Student: The target is Immunity protein 22 from the Chryseobacterium group.

Target sequence: MGLLSNILWAFQKKGYSSIEDFNKEITDYQTRILKEKASWEPHKVVIDAPEINVCYEAWIKGKEDIAVNETIIGDENEVFSEDNSDYDMFQVEFCAKLKADNGANFTALDLMYQLHNQVSHKELGDHIFFEGLTANDTEEQDNDLPLYFMYLGS

Starting minibinder: MRRFYEYYELPPEYYDEEFFEYLFSIAEKEALRKLSPEKREFYLAHREEFSELYREKLARLFGRDPELRDSISPEELMMMLLFLHRRIKKRYQ

Predicted starting complex, target first:
Amino acid sequence: MGLLSNILWAFQKKGYSSIEDFNKEITDYQTRILKEKASWEPHKVVIDAPEINVCYEAWIKGKEDIAVNETIIGDENEVFSEDNSDYDMFQVEFCAKLKADNGANFTALDLMYQLHNQVSHKELGDHIFFEGLTANDTEEQDNDLPLYFMYLGS
Amino acid sequence: MRRFYEYYELPPEYYDEEFFEYLFSIAEKEALRKLSPEKREFYLAHREEFSELYREKLARLFGRDPELRDSISPEELMMMLLFLHRRIKKRYQ
Repeated sequence: MGLLSNILWAFQKKGYSSIEDFNKEITDYQTRILKEKASWEPHKVVIDAPEINVCYEAWIKGKEDIAVNETIIGDENEVFSEDNSDYDMFQVEFCAKLKADNGANFTALDLMYQLHNQVSHKELGDHIFFEGLTANDTEEQDNDLPLYFMYLGS
Repeated sequence: MRRFYEYYELPPEYYDEEFFEYLFSIAEKEALRKLSPEKREFYLAHREEFSELYREKLARLFGRDPELRDSISPEELMMMLLFLHRRIKKRYQ
């Protein structure tokens, strides 16, 4: 039971500076993959909270690739040790704090736009297909913000 | 060696063996430049297993989004093979 698991998207190593451009691309993507009318509802409220935490895995070259709104899971000295380097990269678990664009709640478009830009500068390997979010209703991060895990498939 | 389409459900006209060999050769050339001597030795010792799993990965990728055939870069091809190295090596731990 994943939130937004019906939304088809393939992450790209390309950020979008315009949410309108992103909406065109994700709409076109879903239509192309489904070969029929997509059920994309960009303005539907999907998370009724002004801020959330979203966790995901990705590979980065070093600490300089950690975004200002991200924290990492695990001890920094162990995560970035030479013993954990694979092909000059480190597999890292991130937690990103996202703020709804309207200050109140996330629409599907707002959320997907932010998720895309959050990982567009990171290496995802062959796990580039969005497969939804899972809410963690029992382990809120310090009870301050709702916590979600983002699933990516190949 | 199995033909590309035999690993996956897509019809043969979506995948041709010459195209796969081309993409694999690009990925392999770039990956060998990146691999340490120890990892290169492991790769070469298991090259057939890498080749089979790489075919599976490309077919899944292109099956989910056929237009990626036209836009995938040499760096992306290389990284897919390098991440396979990590997966396959775990099988021998």

Tutor: All structures and binding effects here are computed, not measured, and may be mistaken.

Student: Binder Lys57 lies against target Asp126, forming a salt bridge. Does Lys57His gain or lose predicted affinity?

Tutor: Neither; it is about unchanged, so the parent stays. Histidine still touches Asp126, and binder Arg87 takes over the salt bridge, perhaps compensating.

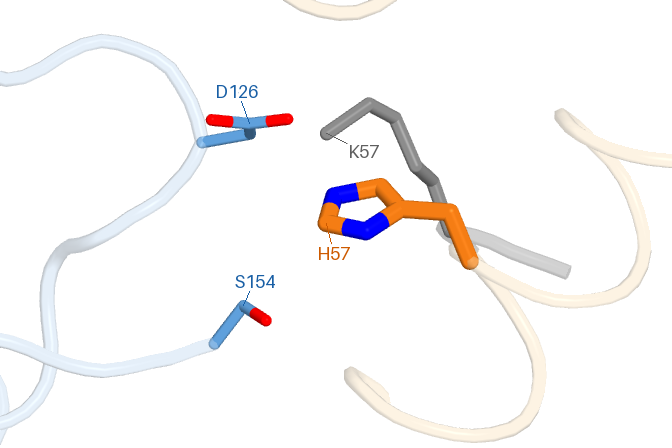
Lys57His, with the old side chain gray, the new one orange, and target Asp126 and Ser154 blue. The close-ups each come from a single predicted structure, whose polar contacts are dashed; the text follows the consensus of the predictions, so the two can differ.

Student: Binder Met79 touches target Met89. True or false: Met79Arg costs some predicted binding.

Tutor: False; it is roughly retained, and the parent stays. Arginine leaves Met89, pairs with target Asp88 and touches Glu123, apparently an even trade.

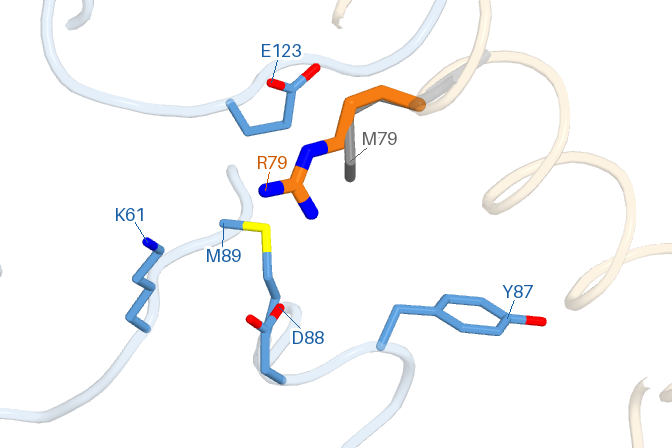
Met79Arg with target Asp88, Met89 and Glu123.

Student: Binder Asp65 pairs with target Arg32 and touches Tyr29, Ile33 and Phe129. Binder Phe83 rests on target Trp59, Glu123 and Gly125. Is Asp65His with Phe83Arg bad news?

Tutor: Yes, predicted binding is far worse. No reliable pose emerges, and neither mutation can be blamed alone.

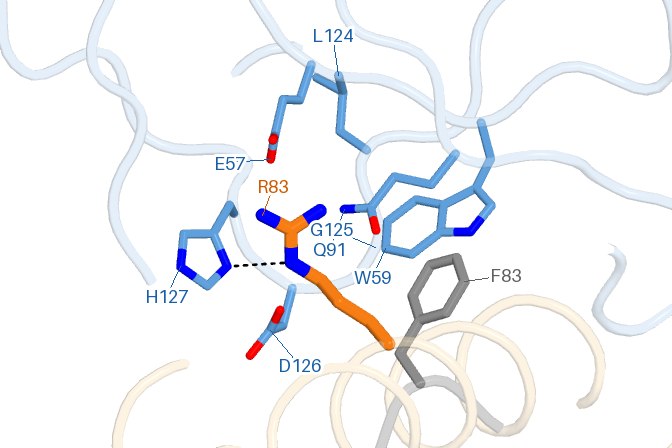
Phe83Arg with target Trp59 and Gly125.

Student: Does Asp65Ala alone, at that contact with target Arg32, gain or lose affinity?

Tutor: It loses predicted affinity. The binder's placement is uncertain, but alanine cannot form a salt bridge and probably fills the site less well.

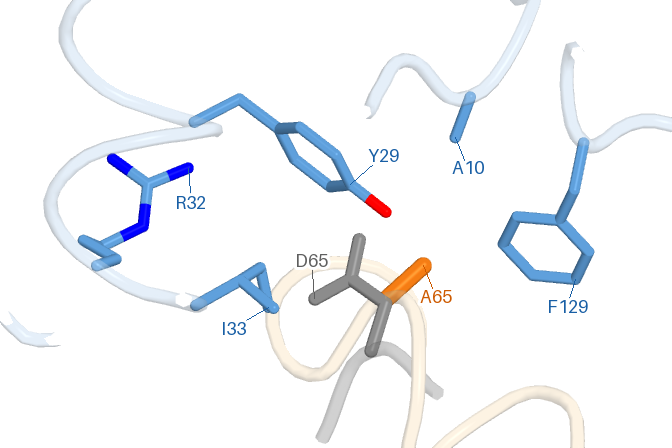
Asp65Ala with target Tyr29, Arg32 and Ile33.

Student: Binder Arg64 touches target Phe129, pairs with Glu131 and hydrogen-bonds to the Ser154 backbone. True or false: Arg64Tyr costs binding.

Tutor: True, predicted binding falls. The new contacts are unclear, though tyrosine lacks the charge that presumably suits Glu131.

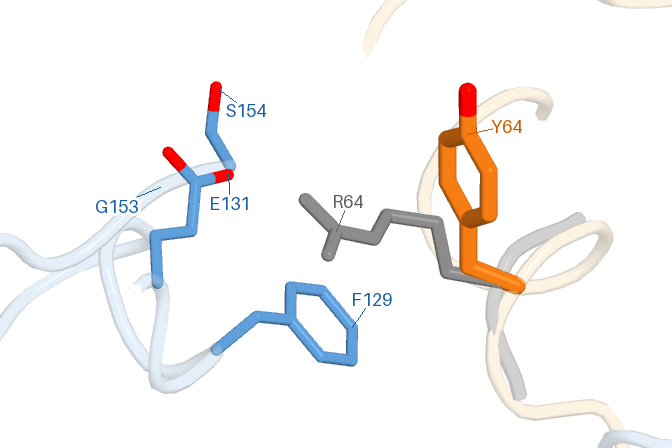
Arg64Tyr laid onto the parent's pose, with target Phe129, Glu131 and Ser154.

Student: Back at the aspartate paired with target Arg32, is Asp65Lys good or bad news?

Tutor: Bad news for predicted binding. There is no dependable pose, but lysine and Arg32 may repel each other.

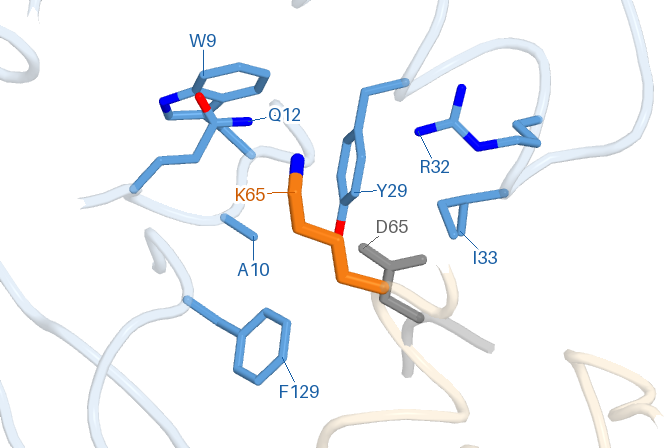
Asp65Lys with target Arg32, Ile33 and Phe129.

Student: Binder Lys89, in helix 5, has no lasting target contact. Does Lys89Arg gain or lose affinity?

Tutor: It gains predicted affinity and becomes the parent. Arg89 forms a salt bridge with target Asp86, and binder Arg86 adds a backbone hydrogen bond to target Tyr87. Arginine's broad charged tip may reach the aspartate more easily.

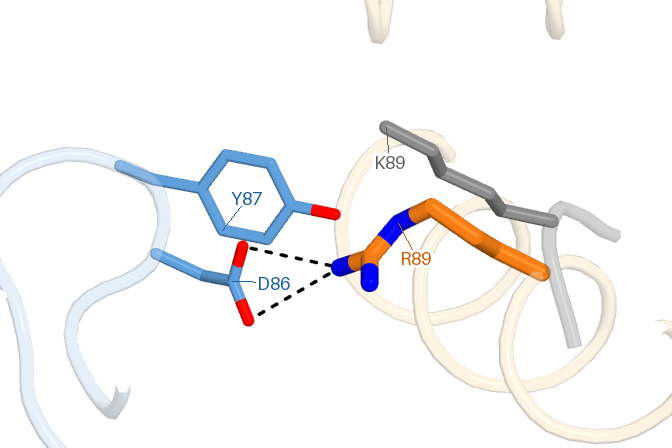
Lys89Arg with target Asp86 and Tyr87.

Student: Binder Leu68, in helix 4, only grazes target Ile128 and Phe129. True or false: Leu68Asp costs binding.

Tutor: True, and the predicted loss is large. The pose is unresolved, but putting a charge beside those hydrophobic residues is probably costly.

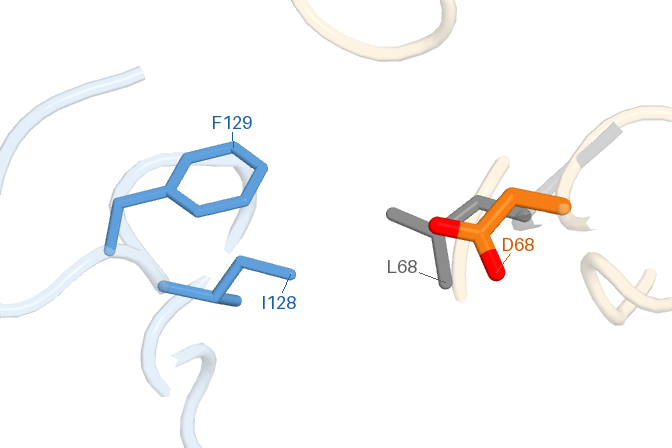
Leu68Asp laid onto the parent's pose, with target Ile128 and Phe129.

Student: In this parent, the binder's loop residue Asp65 pairs with target Arg32 and touches Ile33. Is Asp65Glu bad news?

Tutor: Yes, predicted binding drops sharply, with no trustworthy pose. Glutamate keeps the charge, so aspartate's shorter reach or its effect on the loop's shape probably matters too.

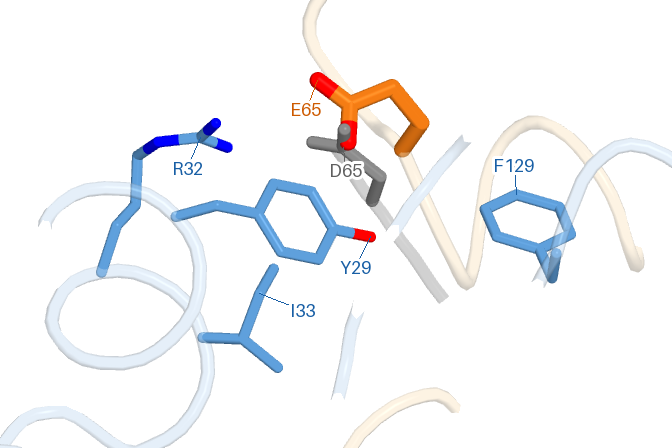
Asp65Glu with target Arg32 and Ile33.

Student: Binder Leu61, in helix 3, rests on target Phe129. Does Leu61Ile gain or lose affinity?

Tutor: It gains predicted affinity and is carried forward. Isoleucine keeps Phe129 and adds target Ser154, which binder Lys57 and Arg64 now also lean on. Binder Leu68 settles against Phe129. Branching nearer the backbone may improve the local fit.

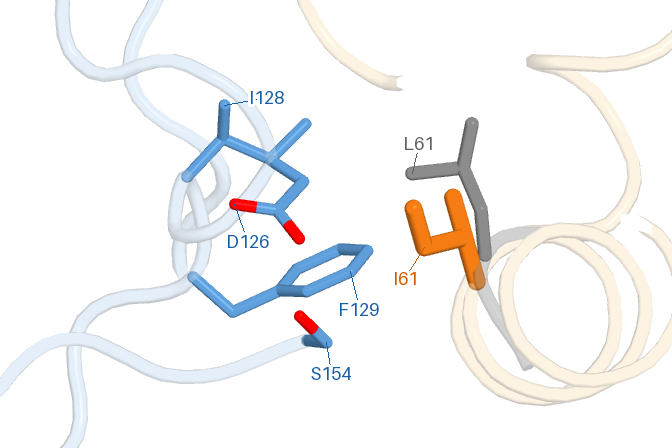
Leu61Ile with target Phe129 and Ser154.

Student: Binder Glu76 has no stable target contact, while Met79 now touches target Met89 and Glu123. True or false: Glu76Lys with Met79Phe costs binding.

Tutor: False; predicted binding improves, and both join the parent. Lys76 pairs with target Glu123 and lies against Gly125, hydrogen-bonding to its backbone. Phe79 keeps methionine's partners. Binder Glu75 gains a salt bridge with target Lys13, though some contacts with target Ser154 go. A positive charge plausibly suits Glu123, but this trial cannot separate the mutations.

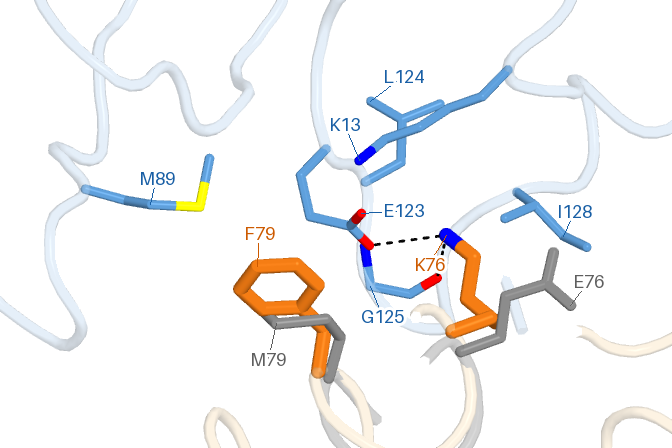
Glu76Lys and Met79Phe with target Met89, Glu123 and Gly125.

Student: Binder Ile61 touches target Phe129 and Ser154. Binder Glu75 pairs with target Lys13 but sits near the like-charged Glu123. Is Ile61Met with Glu75Thr good or bad news?

Tutor: Bad news for predicted binding. Methionine keeps Phe129 but swaps Ser154 for target Asp126, and threonine makes no steady contact. Either the altered packing or the lost salt bridge could be responsible.

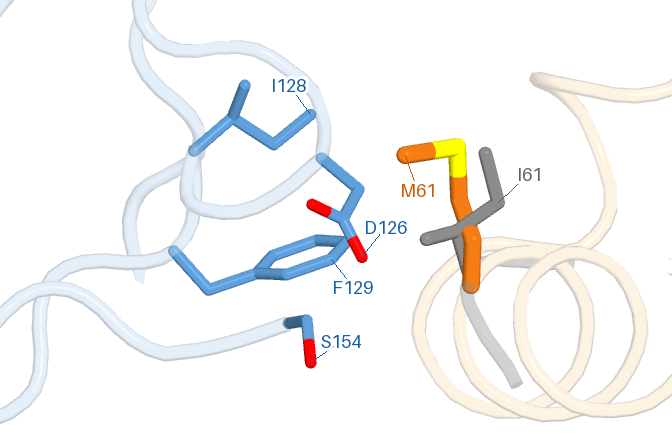
Ile61Met with target Asp126, Phe129 and Ser154.

Student: Binder Arg33 has no regular target contact, and binder His85 hydrogen-bonds to target Tyr87. Does Arg33Lys with His85Phe gain or lose affinity?

Tutor: It loses predicted affinity. Lys33 remains unengaged, and Phe85 touches Tyr87 without the hydrogen bond. Binder Arg86 also loses its hold on Tyr87, and binder Lys34 its salt bridge with target Asp88. Losing these polar links may explain it, though neither mutation is isolated.

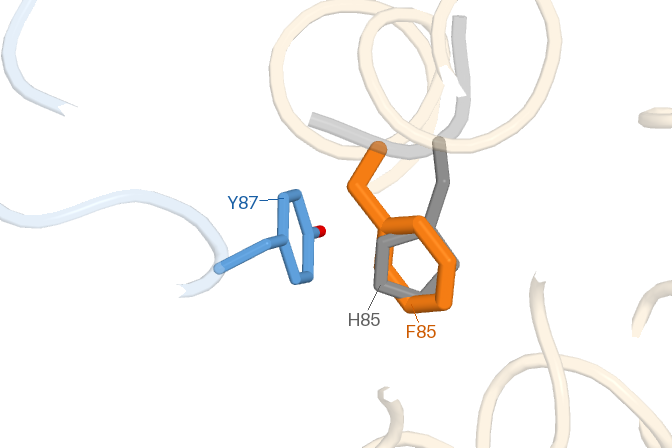
His85Phe with target Tyr87.

Student: Binder Arg64 still engages target Phe129, Glu131 and Ser154. True or false: Arg64Val costs binding.

Tutor: True, the predicted loss is large. Valine touches Phe129 but gives up the salt bridge and backbone hydrogen bond. Together with the tyrosine result, this suggests that hydrophobic contact alone is insufficient here.

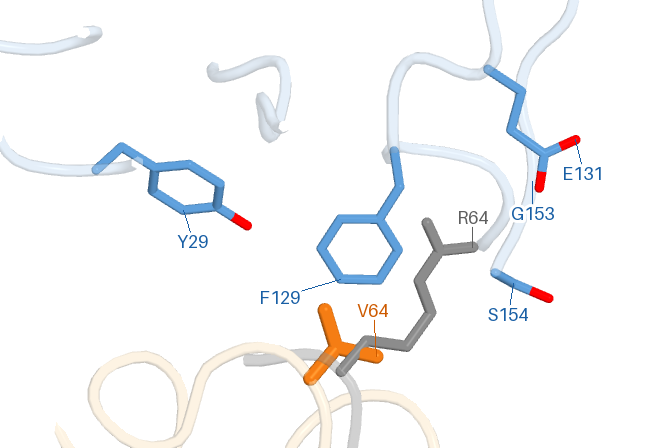
Arg64Val with target Phe129, Glu131 and Ser154.

Student: Binder Lys76 holds target Glu123 and Gly125. Binder Leu82 lies against target Tyr87 and makes a backbone hydrogen bond to it. Is Lys76Met with Leu82Lys bad news?

Tutor: Yes, predicted binding is far worse. Met76 touches target Gly125, Asp126 and Ile128 but loses lysine's polar bonds, and binder Glu75 parts from target Lys13. Lys82 touches target Trp59 and Tyr87 and bonds to Asp86, losing the Tyr87 hydrogen bond. The new contacts apparently cannot replace the old, and either mutation could be responsible.

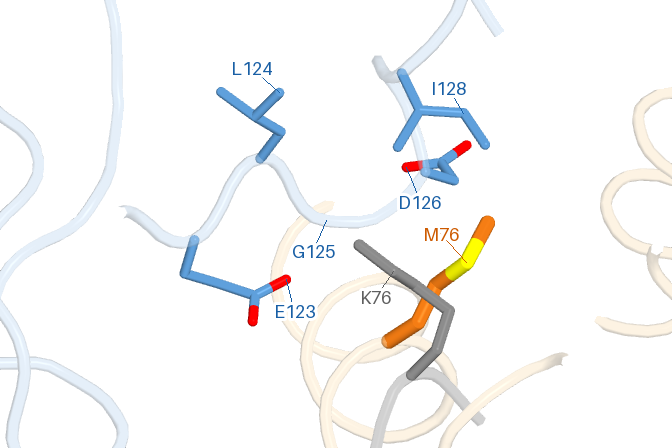
Lys76Met with target Glu123, Gly125, Asp126 and Ile128.

Student: Which design is best overall?

Tutor: The one carrying Leu61Ile, Glu76Lys, Met79Phe and Lys89Arg, predicted to bind far better than the start: MRRFYEYYELPPEYYDEEFFEYLFSIAEKEALRKLSPEKREFYLAHREEFSELYREKLARIFGRDPELRDSISPEKLMFMLLFLHRRIRKRYQ

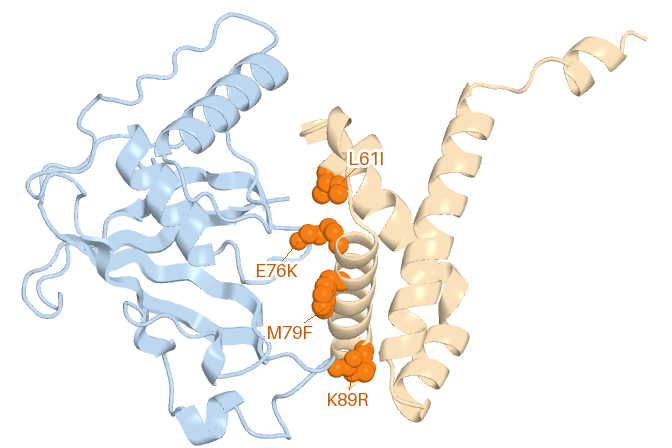
The final complex, with the target pale blue, the binder pale orange and the changed side chains as orange spheres.

Student: What does this target want from a binder?

Tutor: The predictions favor hydrophobic packing bordered by well-placed charges. Around target Phe129, that means binder Ile61 and Leu68, with Arg64 reaching target Glu131 and the short, acidic Asp65 meeting target Arg32.

Along binder helix 5, they favor Arg89 for target Asp86, and Lys76 together with Phe79 near target Glu123 and Met89. Keeping the binder's acidic Glu75, hydrophobic Leu82 and Phe83, and hydrogen-bonding His85 also looks preferable, though that evidence comes from paired mutations.

They disfavor aspartate at binder position 68, uncharged replacements for Arg64, and replacing Asp65, even with glutamate.